The target was an archaeal transcriptional regulator of the ArsR family, a group of DNA-binding proteins. The sequence used here may represent only one domain of it.

Target sequence: MTGKRTRIINDPSDLVPLLQAFGSDVHKRVFDELSREWRTEKELIGLLGDEASVHRSVALLRKSGLIETKWRVPEPGASPEKEYHSTYSRVQASFGATMEDLSELISLTFMSEEELRAVTEKLQMMVNGGNSSLSNLSRELGLSHPGRGQEGGRPGGERPAH

Starting design, a minibinder of 77 residues: SIPIIMAIVIKFFLMLIDKADKDPDGDYKDMIEQTDILIQSVKMLRKKNGPSRKYNKMLEKLNEFKEILIQKDKENQ

The two are predicted to dock like this:
Amino acid sequence: MTGKRTRIINDPSDLVPLLQAFGSDVHKRVFDELSREWRTEKELIGLLGDEASVHRSVALLRKSGLIETKWRVPEPGASPEKEYHSTYSRVQASFGATMEDLSELISLTFMSEEELRAVTEKLQMMVNGGNSSLSNLSRELGLSHPGRGQEGGRPGGERPAH
Amino acid sequence: SIPIIMAIVIKFFLMLIDKADKDPDGDYKDMIEQTDILIQSVKMLRKKNGPSRKYNKMLEKLNEFKEILIQKDKENQ
Repeated sequence: MTGKRTRIINDPSDLVPLLQAFGSDVHKRVFDELSREWRTEKELIGLLGDEASVHRSVALLRKSGLIETKWRVPEPGASPEKEYHSTYSRVQASFGATMEDLSELISLTFMSEEELRAVTEKLQMMVNGGNSSLSNLSRELGLSHPGRGQEGGRPGGERPAH
Repeated sequence: SIPIIMAIVIKFFLMLIDKADKDPDGDYKDMIEQTDILIQSVKMLRKKNGPSRKYNKMLEKLNEFKEILIQKDKENQ
């Protein structure tokens, strides 16, 4: 039965699509309508009133696996349309993660394109410089630590006042 | 940690969808470069730490991202 499927989350990184969907008002509203009934994109636009936002939300939710699609049987004389529905009605998560990893994961979820570029560039620098420890990489990426951009190379040193 | 690296890959994929929707006629070259950076970084981690299903899954996803980005960039030329 379509309303009884459970999304199993065994890895904390799989939280990212859920956080992005439910942390955006538009994506959440689209998801909520699709959890109630099978709906076409046209019907969603009629309910929510923003064609571009609905289209983007459907695309993101589909690529995240949070909604599924099928062809609706068209009425006589109508073009066929895809309809969508939430894939799962339940979530079951079972994993361990440090609170630091959770905090960093949340930070990643809501990063802008520019912020994500900085993260990927720093990852490249660390890996190319021979730093391949996974725990070091997470820390040096500085997703939750203010010191990640700190350089000790300025002569005349900034020192804390005692 | 492997979960944080996987989260970076997932977030990058989700950001591709958002960028394509907001600016479908835009320049994807920067994202292609960033995807290549991630591919090389994951390959280096696999080389140094040994193969795993998670590294292979990351590479599969990143290569899929790159193909999508290249196609989008061609469509805008």

The binding site was mostly helical and drew on three parts of the target: an N-terminal segment from Asp11 to Gln20, a basic patch containing Arg56 and Lys63, and a long stretch from Asp101 to Gly142 that mixed aliphatic and polar side chains. The starting binder laid its first helix across these surfaces, while its second helix met the target around Val127 and its third reached target Asp11.

All structures and outcomes described here were predicted by computation, and none was tested in an experiment. Each variant was made from the working design, meaning the best design up to that point, and was compared with it.

## Variant 1: K11W

Adding K11W to the binder was predicted to make binding weaker. Lys11, in the binder's first helix, had lain against target Val16, Leu108, Thr109 and Leu116 while hydrogen-bonding to Gln20 and the backbone of Thr109. The variant could not be placed reliably on the target, so its contacts were unknown. A rigid indole probably could not replace lysine's flexible stem and polar tip, and the mutation was dropped.

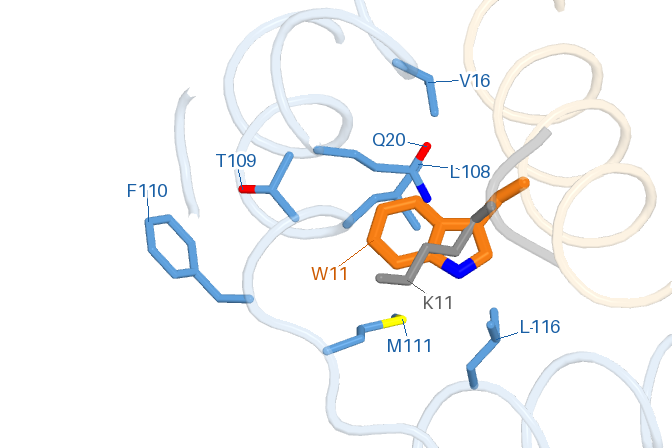
K11W is shown with the old side chain in gray, the new one in orange and target residues, including Val16, Gln20 and Thr109, in blue. These views use one predicted model apiece and draw its polar contacts as dashes; some don't hold up in repeat predictions, and the text doesn't count them.

## Variant 2: K11Y

With K11Y, predicted binding suffered. No dependable arrangement of the complex emerged. Tyrosine can donate a hydrogen bond, but its ring may have kept the hydroxyl from reaching target Gln20 and the Thr109 backbone as the lysine had. Lys11 was retained.

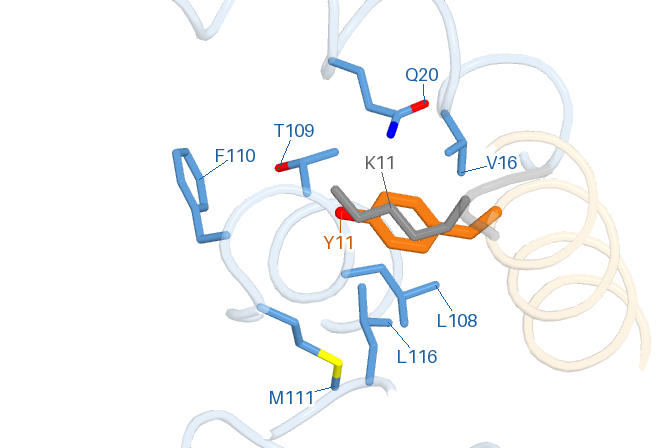
K11Y is shown among target Val16, Gln20, Leu108, Thr109 and Leu116.

## Variant 3: D18K

Incorporating D18K was expected to reduce affinity. Asp18, further along the binder's first helix, had formed a salt bridge with target Arg56. The variant's placement was uncertain, but reversing the charge plausibly turned that attraction into repulsion. The aspartate stayed.

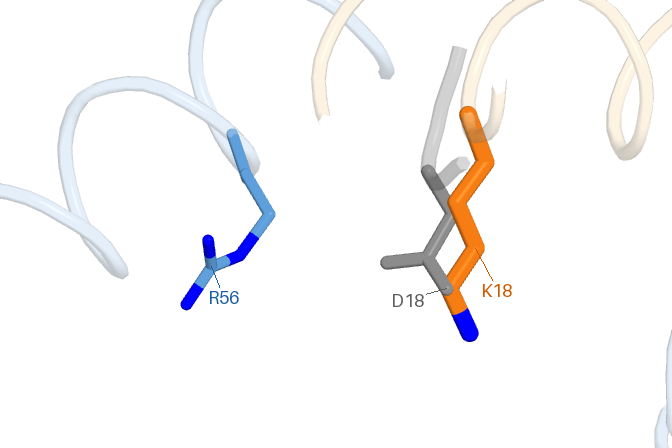
D18K is shown beside target Arg56.

## Variant 4: I4V

Adding I4V left predicted binding about the same. Near the start of the first helix, binder Ile4 had rested against target Asp101, and valine touched both Asp101 and Glu104. The smaller branched side chain apparently served equally well, and the working design was unchanged.

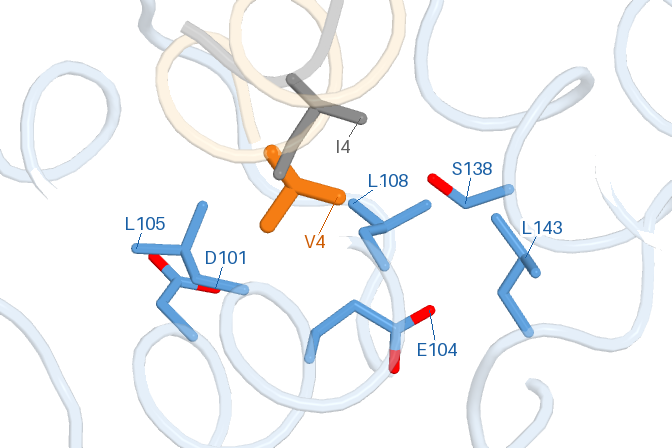
I4V is shown with target Asp101, Glu104, Leu105 and Leu108.

## Variant 5: M6H+K11W

In the case of M6H+K11W, modelled binding suffered. Binder Met6 had contacted target Ser13, close to the surface occupied by binder Lys11, and neither replacement could be located with confidence. K11W had been unfavorable alone and may have accounted for the loss, leaving the effect of histidine unresolved. Neither mutation was kept.

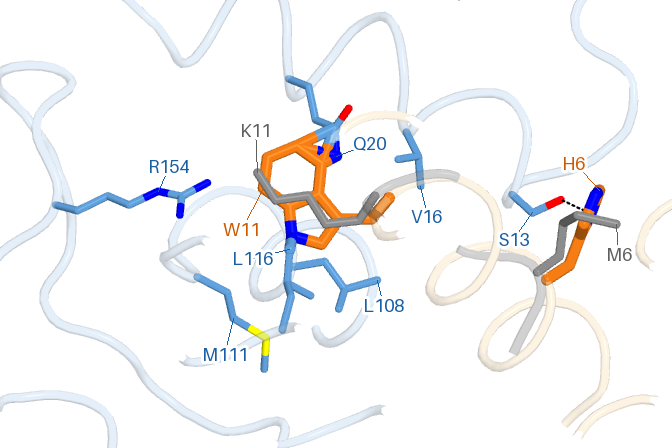
M6H+K11W is shown with target Ser13, Val16, Gln20 and Leu108.

## Variant 6: S41N+M44R

Incorporating S41N+M44R reduced the predicted affinity. In the binder's second helix, Ser41 had only grazed target Leu123, Gln124 and Val127, whereas Met44 had leaned on Val127. No reliable complex was obtained. An amide and a charged group may have suited this largely nonpolar patch poorly, although their effects could not be separated. Both were set aside.

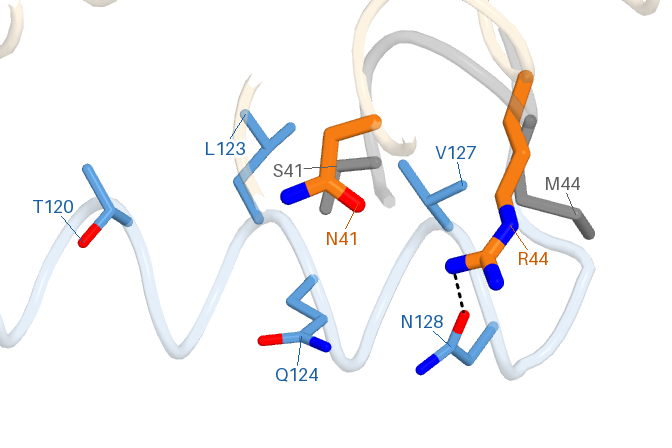
S41N+M44R is shown facing target Leu123, Gln124 and Val127.

## Variant 7: L14A+D18S

Adding L14A+D18S was expected to weaken binding. Binder Leu14 had covered target Pro17 and Gln20, one helical turn from the salt bridge between binder Asp18 and target Arg56. Shortening both side chains presumably sacrificed nonpolar contact and charge pairing together, but the variant's position on the target was unresolved and neither mutation was tried alone. The starting sequence remained the working design.

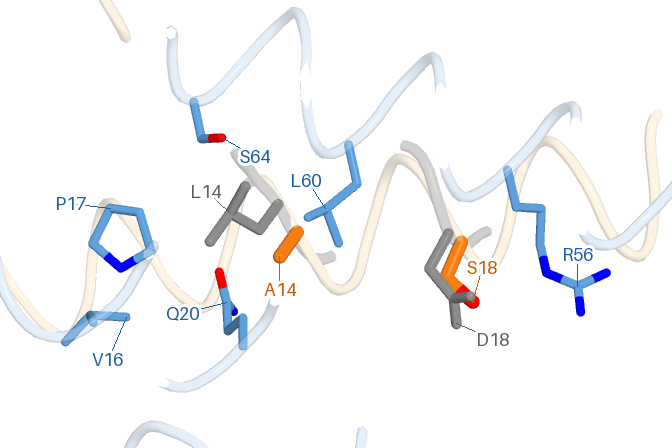
L14A+D18S is shown with target Pro17, Gln20 and Arg56.

## Variant 8: K22S

With K22S, computed binding was essentially unaffected. Both lysine and serine at this late position in the first helix made only glancing contact with target Arg56, consistent with a peripheral role. Binder Ile5 gained a contact with target Leu137, without evident benefit, and the mutation was not adopted.

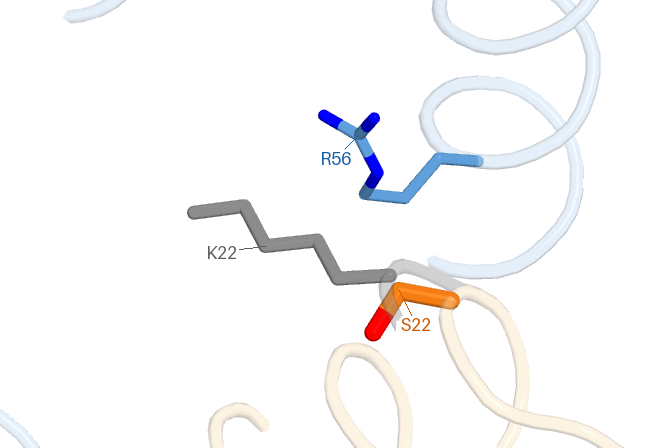
K22S is shown near target Arg56.

## Variant 9: I2S+I8A

Incorporating I2S+I8A was predicted to boost affinity. Position 2, in the binder's N-terminal loop, had no persistent target contact before or after. In the first helix, Ile8 had touched target Leu108 and Val119, and alanine kept only Leu108. Elsewhere, binder Met44 gained contact with target Gly130, and binder Lys48 with target Leu134.

The helices may have settled differently against the target, or serine may have suited an exposed loop better than isoleucine. Neither mutation could be credited individually, and both entered the working design.

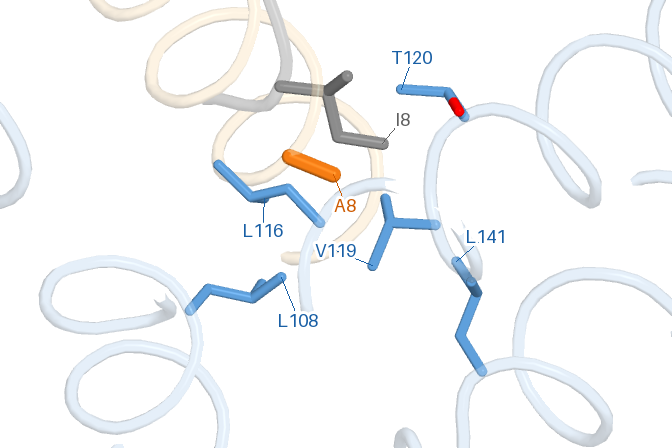
The I8A mutation is shown with target Leu108, Leu116 and Val119.

## Variant 10: L38W

Adding L38W made predicted binding far weaker. Leu38, in the binder's second helix, had only brushed target Leu123, so lost contact alone hardly explained so large an effect. The variant had no trustworthy placement. Tryptophan may have crowded the interface or disturbed the packing of the binder's own helices, and it was discarded.

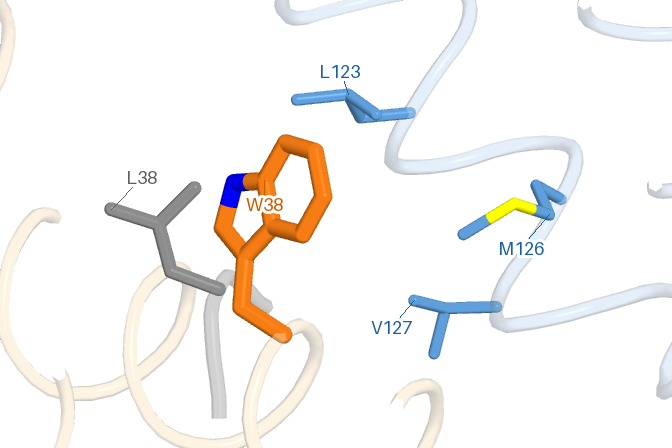
L38W is shown laid onto the earlier design's pose, near target Leu123, Met126 and Val127.

## Variant 11: I17E

With I17E, modelled binding improved. Ile17 of the binder's first helix had lain against target Lys63. Glutamate preserved that contact and added a hydrogen bond to Lys63 through its own backbone, while binder Ile5 picked up target Leu137. An acidic residue probably suited this basic neighborhood better than a hydrophobic one, although no salt bridge was seen. I17E was carried forward.

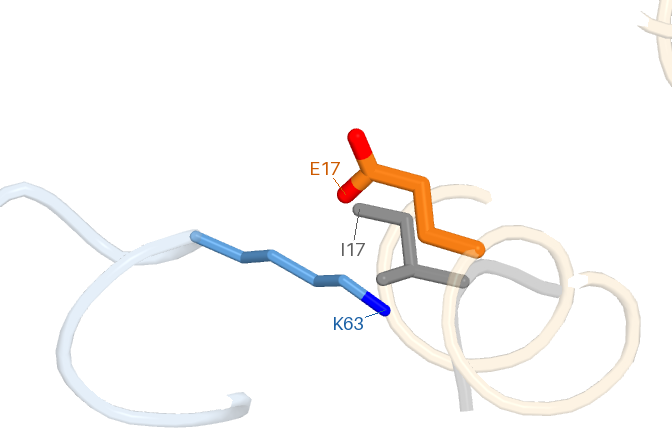
I17E is shown beside target Lys63.

## Variant 12: A8W

Incorporating A8W was not expected to alter affinity appreciably. Where binder Ala8 had touched only target Leu108, tryptophan also reached Val119, Thr120 and Leu123. Binder Asp18 and Asp30 gained salt bridges to target Arg56 and Arg117, respectively, and binder Ile37 met target Thr120. However, binder Gln40 lost target Val127, and binder Met44 lost target Met126 and Gly130.

These gains and losses may have cancelled. Position 8 evidently had room for a large residue, so small size was not a requirement there. Alanine remained in the working design.

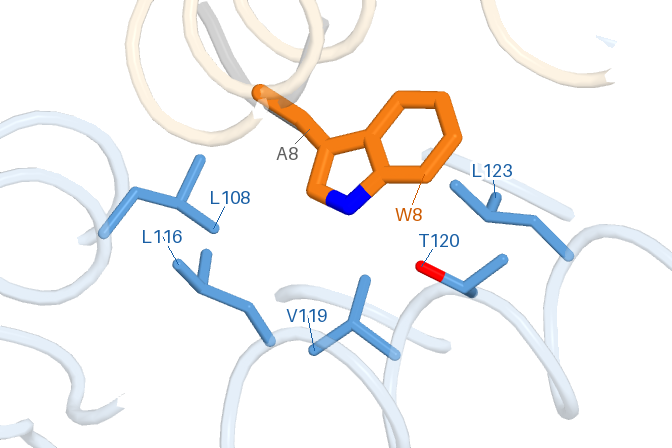
A8W is shown among target Leu108, Val119, Thr120 and Leu123.

## Variant 13: I4S

Adding I4S was predicted to weaken binding. In the working design, Ile4 sat against target Asp101 and Leu105, whereas serine merely skimmed that region. Binder Ile5 and Met44 also lost their respective contacts with target Leu134 and Gly130, and salt bridges gained by binder Asp30 and Lys54 did not compensate. Since valine had been tolerated earlier, position 4 seemed to need some nonpolar bulk. Isoleucine was retained.

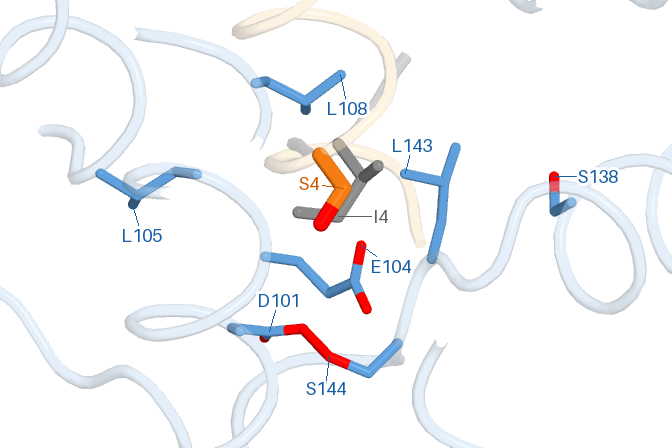
I4S is shown with target Asp101, Glu104, Leu105 and Leu108.

## Variant 14: L14H

In the case of L14H, computed binding suffered. Leucine and histidine at binder position 14 both rested on target Pro17, so the contacts did not explain the difference. The more polar imidazole may have been a poorer partner for the proline ring. Leu14 stayed.

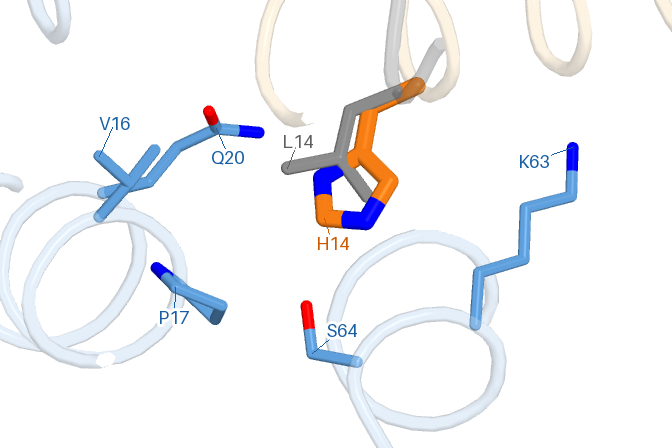
L14H is shown with target Val16, Pro17 and Gln20.

## Variant 15: F12I

Incorporating F12I greatly boosted the predicted affinity. In the middle of the first helix, binder Phe12 had contacted target Leu116 and Thr120, and isoleucine kept both while adding Val119. Binder Asp30 gained a salt bridge with target Arg117, and binder Lys22 and Gln34 met target Arg56 and Thr120, respectively. Contacts from binder Ile5 to target Leu134 and from binder Met44 to target Gly130 were lost.

A compact, branched side chain probably fitted this face of the target helix better than a flat ring, allowing the nearby part of the binder's second helix to engage. F12I joined the working design.

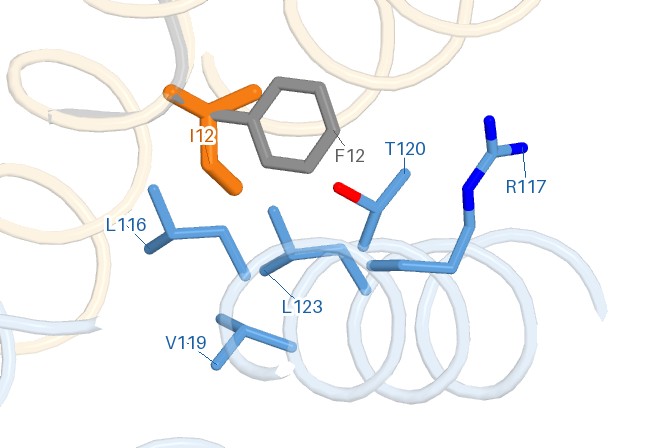
F12I is shown against target Leu116, Val119 and Thr120.

## Variant 16: S41T

Adding S41T made no clear difference to predicted binding. Like serine, threonine at this second-helix position came only marginally into contact with target Leu123 and Val127, and a faint contact with Met126 disappeared. The extra methyl group apparently added little, and serine was kept.

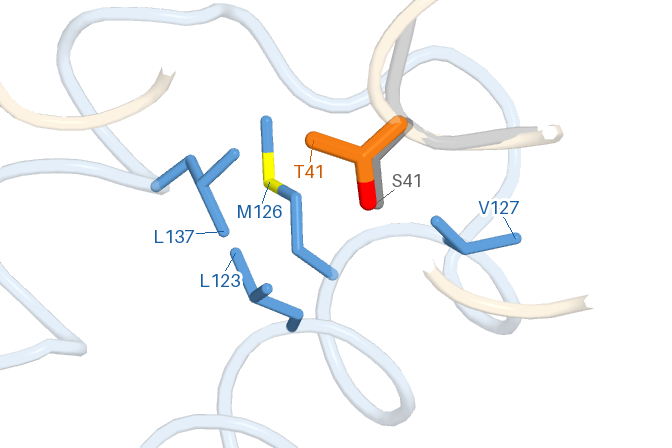
S41T is shown near target Leu123, Met126 and Val127.

## Variant 17: D30I

With D30I, modelled binding was about the same. The salt bridge from Asp30, in the binder's second helix, to target Arg117 disappeared, and isoleucine found no lasting partner. The bridge therefore seemed to contribute little, as is common when water competes for both charges. The working design was unchanged.

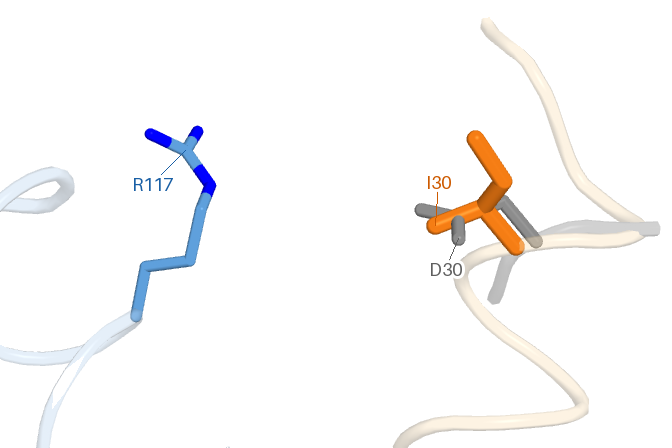
D30I is shown beside target Arg117.

## Variant 18: P3K

Incorporating P3K left the expected affinity essentially unaltered. At the start of the binder's first helix, lysine preserved proline's contact with target Pro12 and added a salt bridge to target Asp11, while binder Lys22 lost its contact with target Arg56. The cost of restraining a flexible lysine may have offset the new attraction. The mutation was not adopted.

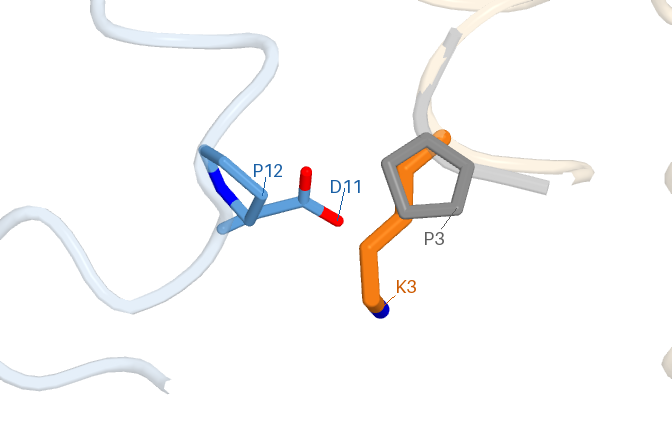
P3K is shown with target Asp11 and Pro12.

## The final design and the target's preferences

The best design overall was variant 15, which carried I2S+I8A+F12I+I17E. It was predicted to bind far better than the starting design, and its interface was modelled with confidence.

Final sequence: SSPIIMAAVIKIFLMLEDKADKDPDGDYKDMIEQTDILIQSVKMLRKKNGPSRKYNKMLEKLNEFKEILIQKDKENQ

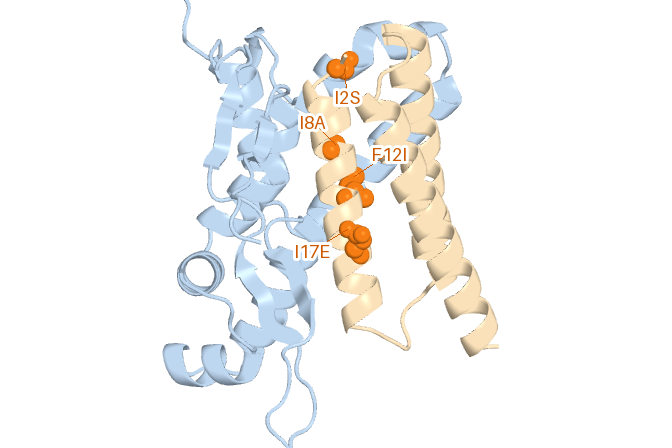
The whole final complex is shown with the target in pale blue, the binder in pale orange and the side chains that differ from the start as orange spheres.

The predictions favored an interface carried mainly by the binder's first helix. At its center they favored lysine at position 11, with its stem against nonpolar target residues and hydrogen bonds to target Gln20 and the Thr109 backbone. Aliphatic residues were preferred around it: isoleucine at position 12 against target Leu116, Val119 and Thr120, leucine at 14 over target Pro17, and isoleucine or valine at 4. Toward the basic patch, the preference was for acids, with glutamate at 17 beside target Lys63 and aspartate at 18 paired with target Arg56. Serine at 2 and alanine at 8 were favored as a pair, although position 8 also accepted tryptophan. On the second helix, Ile37 and Met44 provided nonpolar support around target Leu123 and Val127.

The predictions argued against aromatic residues at binder position 11, a positive charge at 18, polar replacements at 4 or 14, tryptophan at 38, and the combinations S41N+M44R and L14A+D18S. Adding or removing a peripheral salt bridge, at position 3 or 30, made little difference to predicted binding, which appeared to depend more on shape and chemistry along the first helix.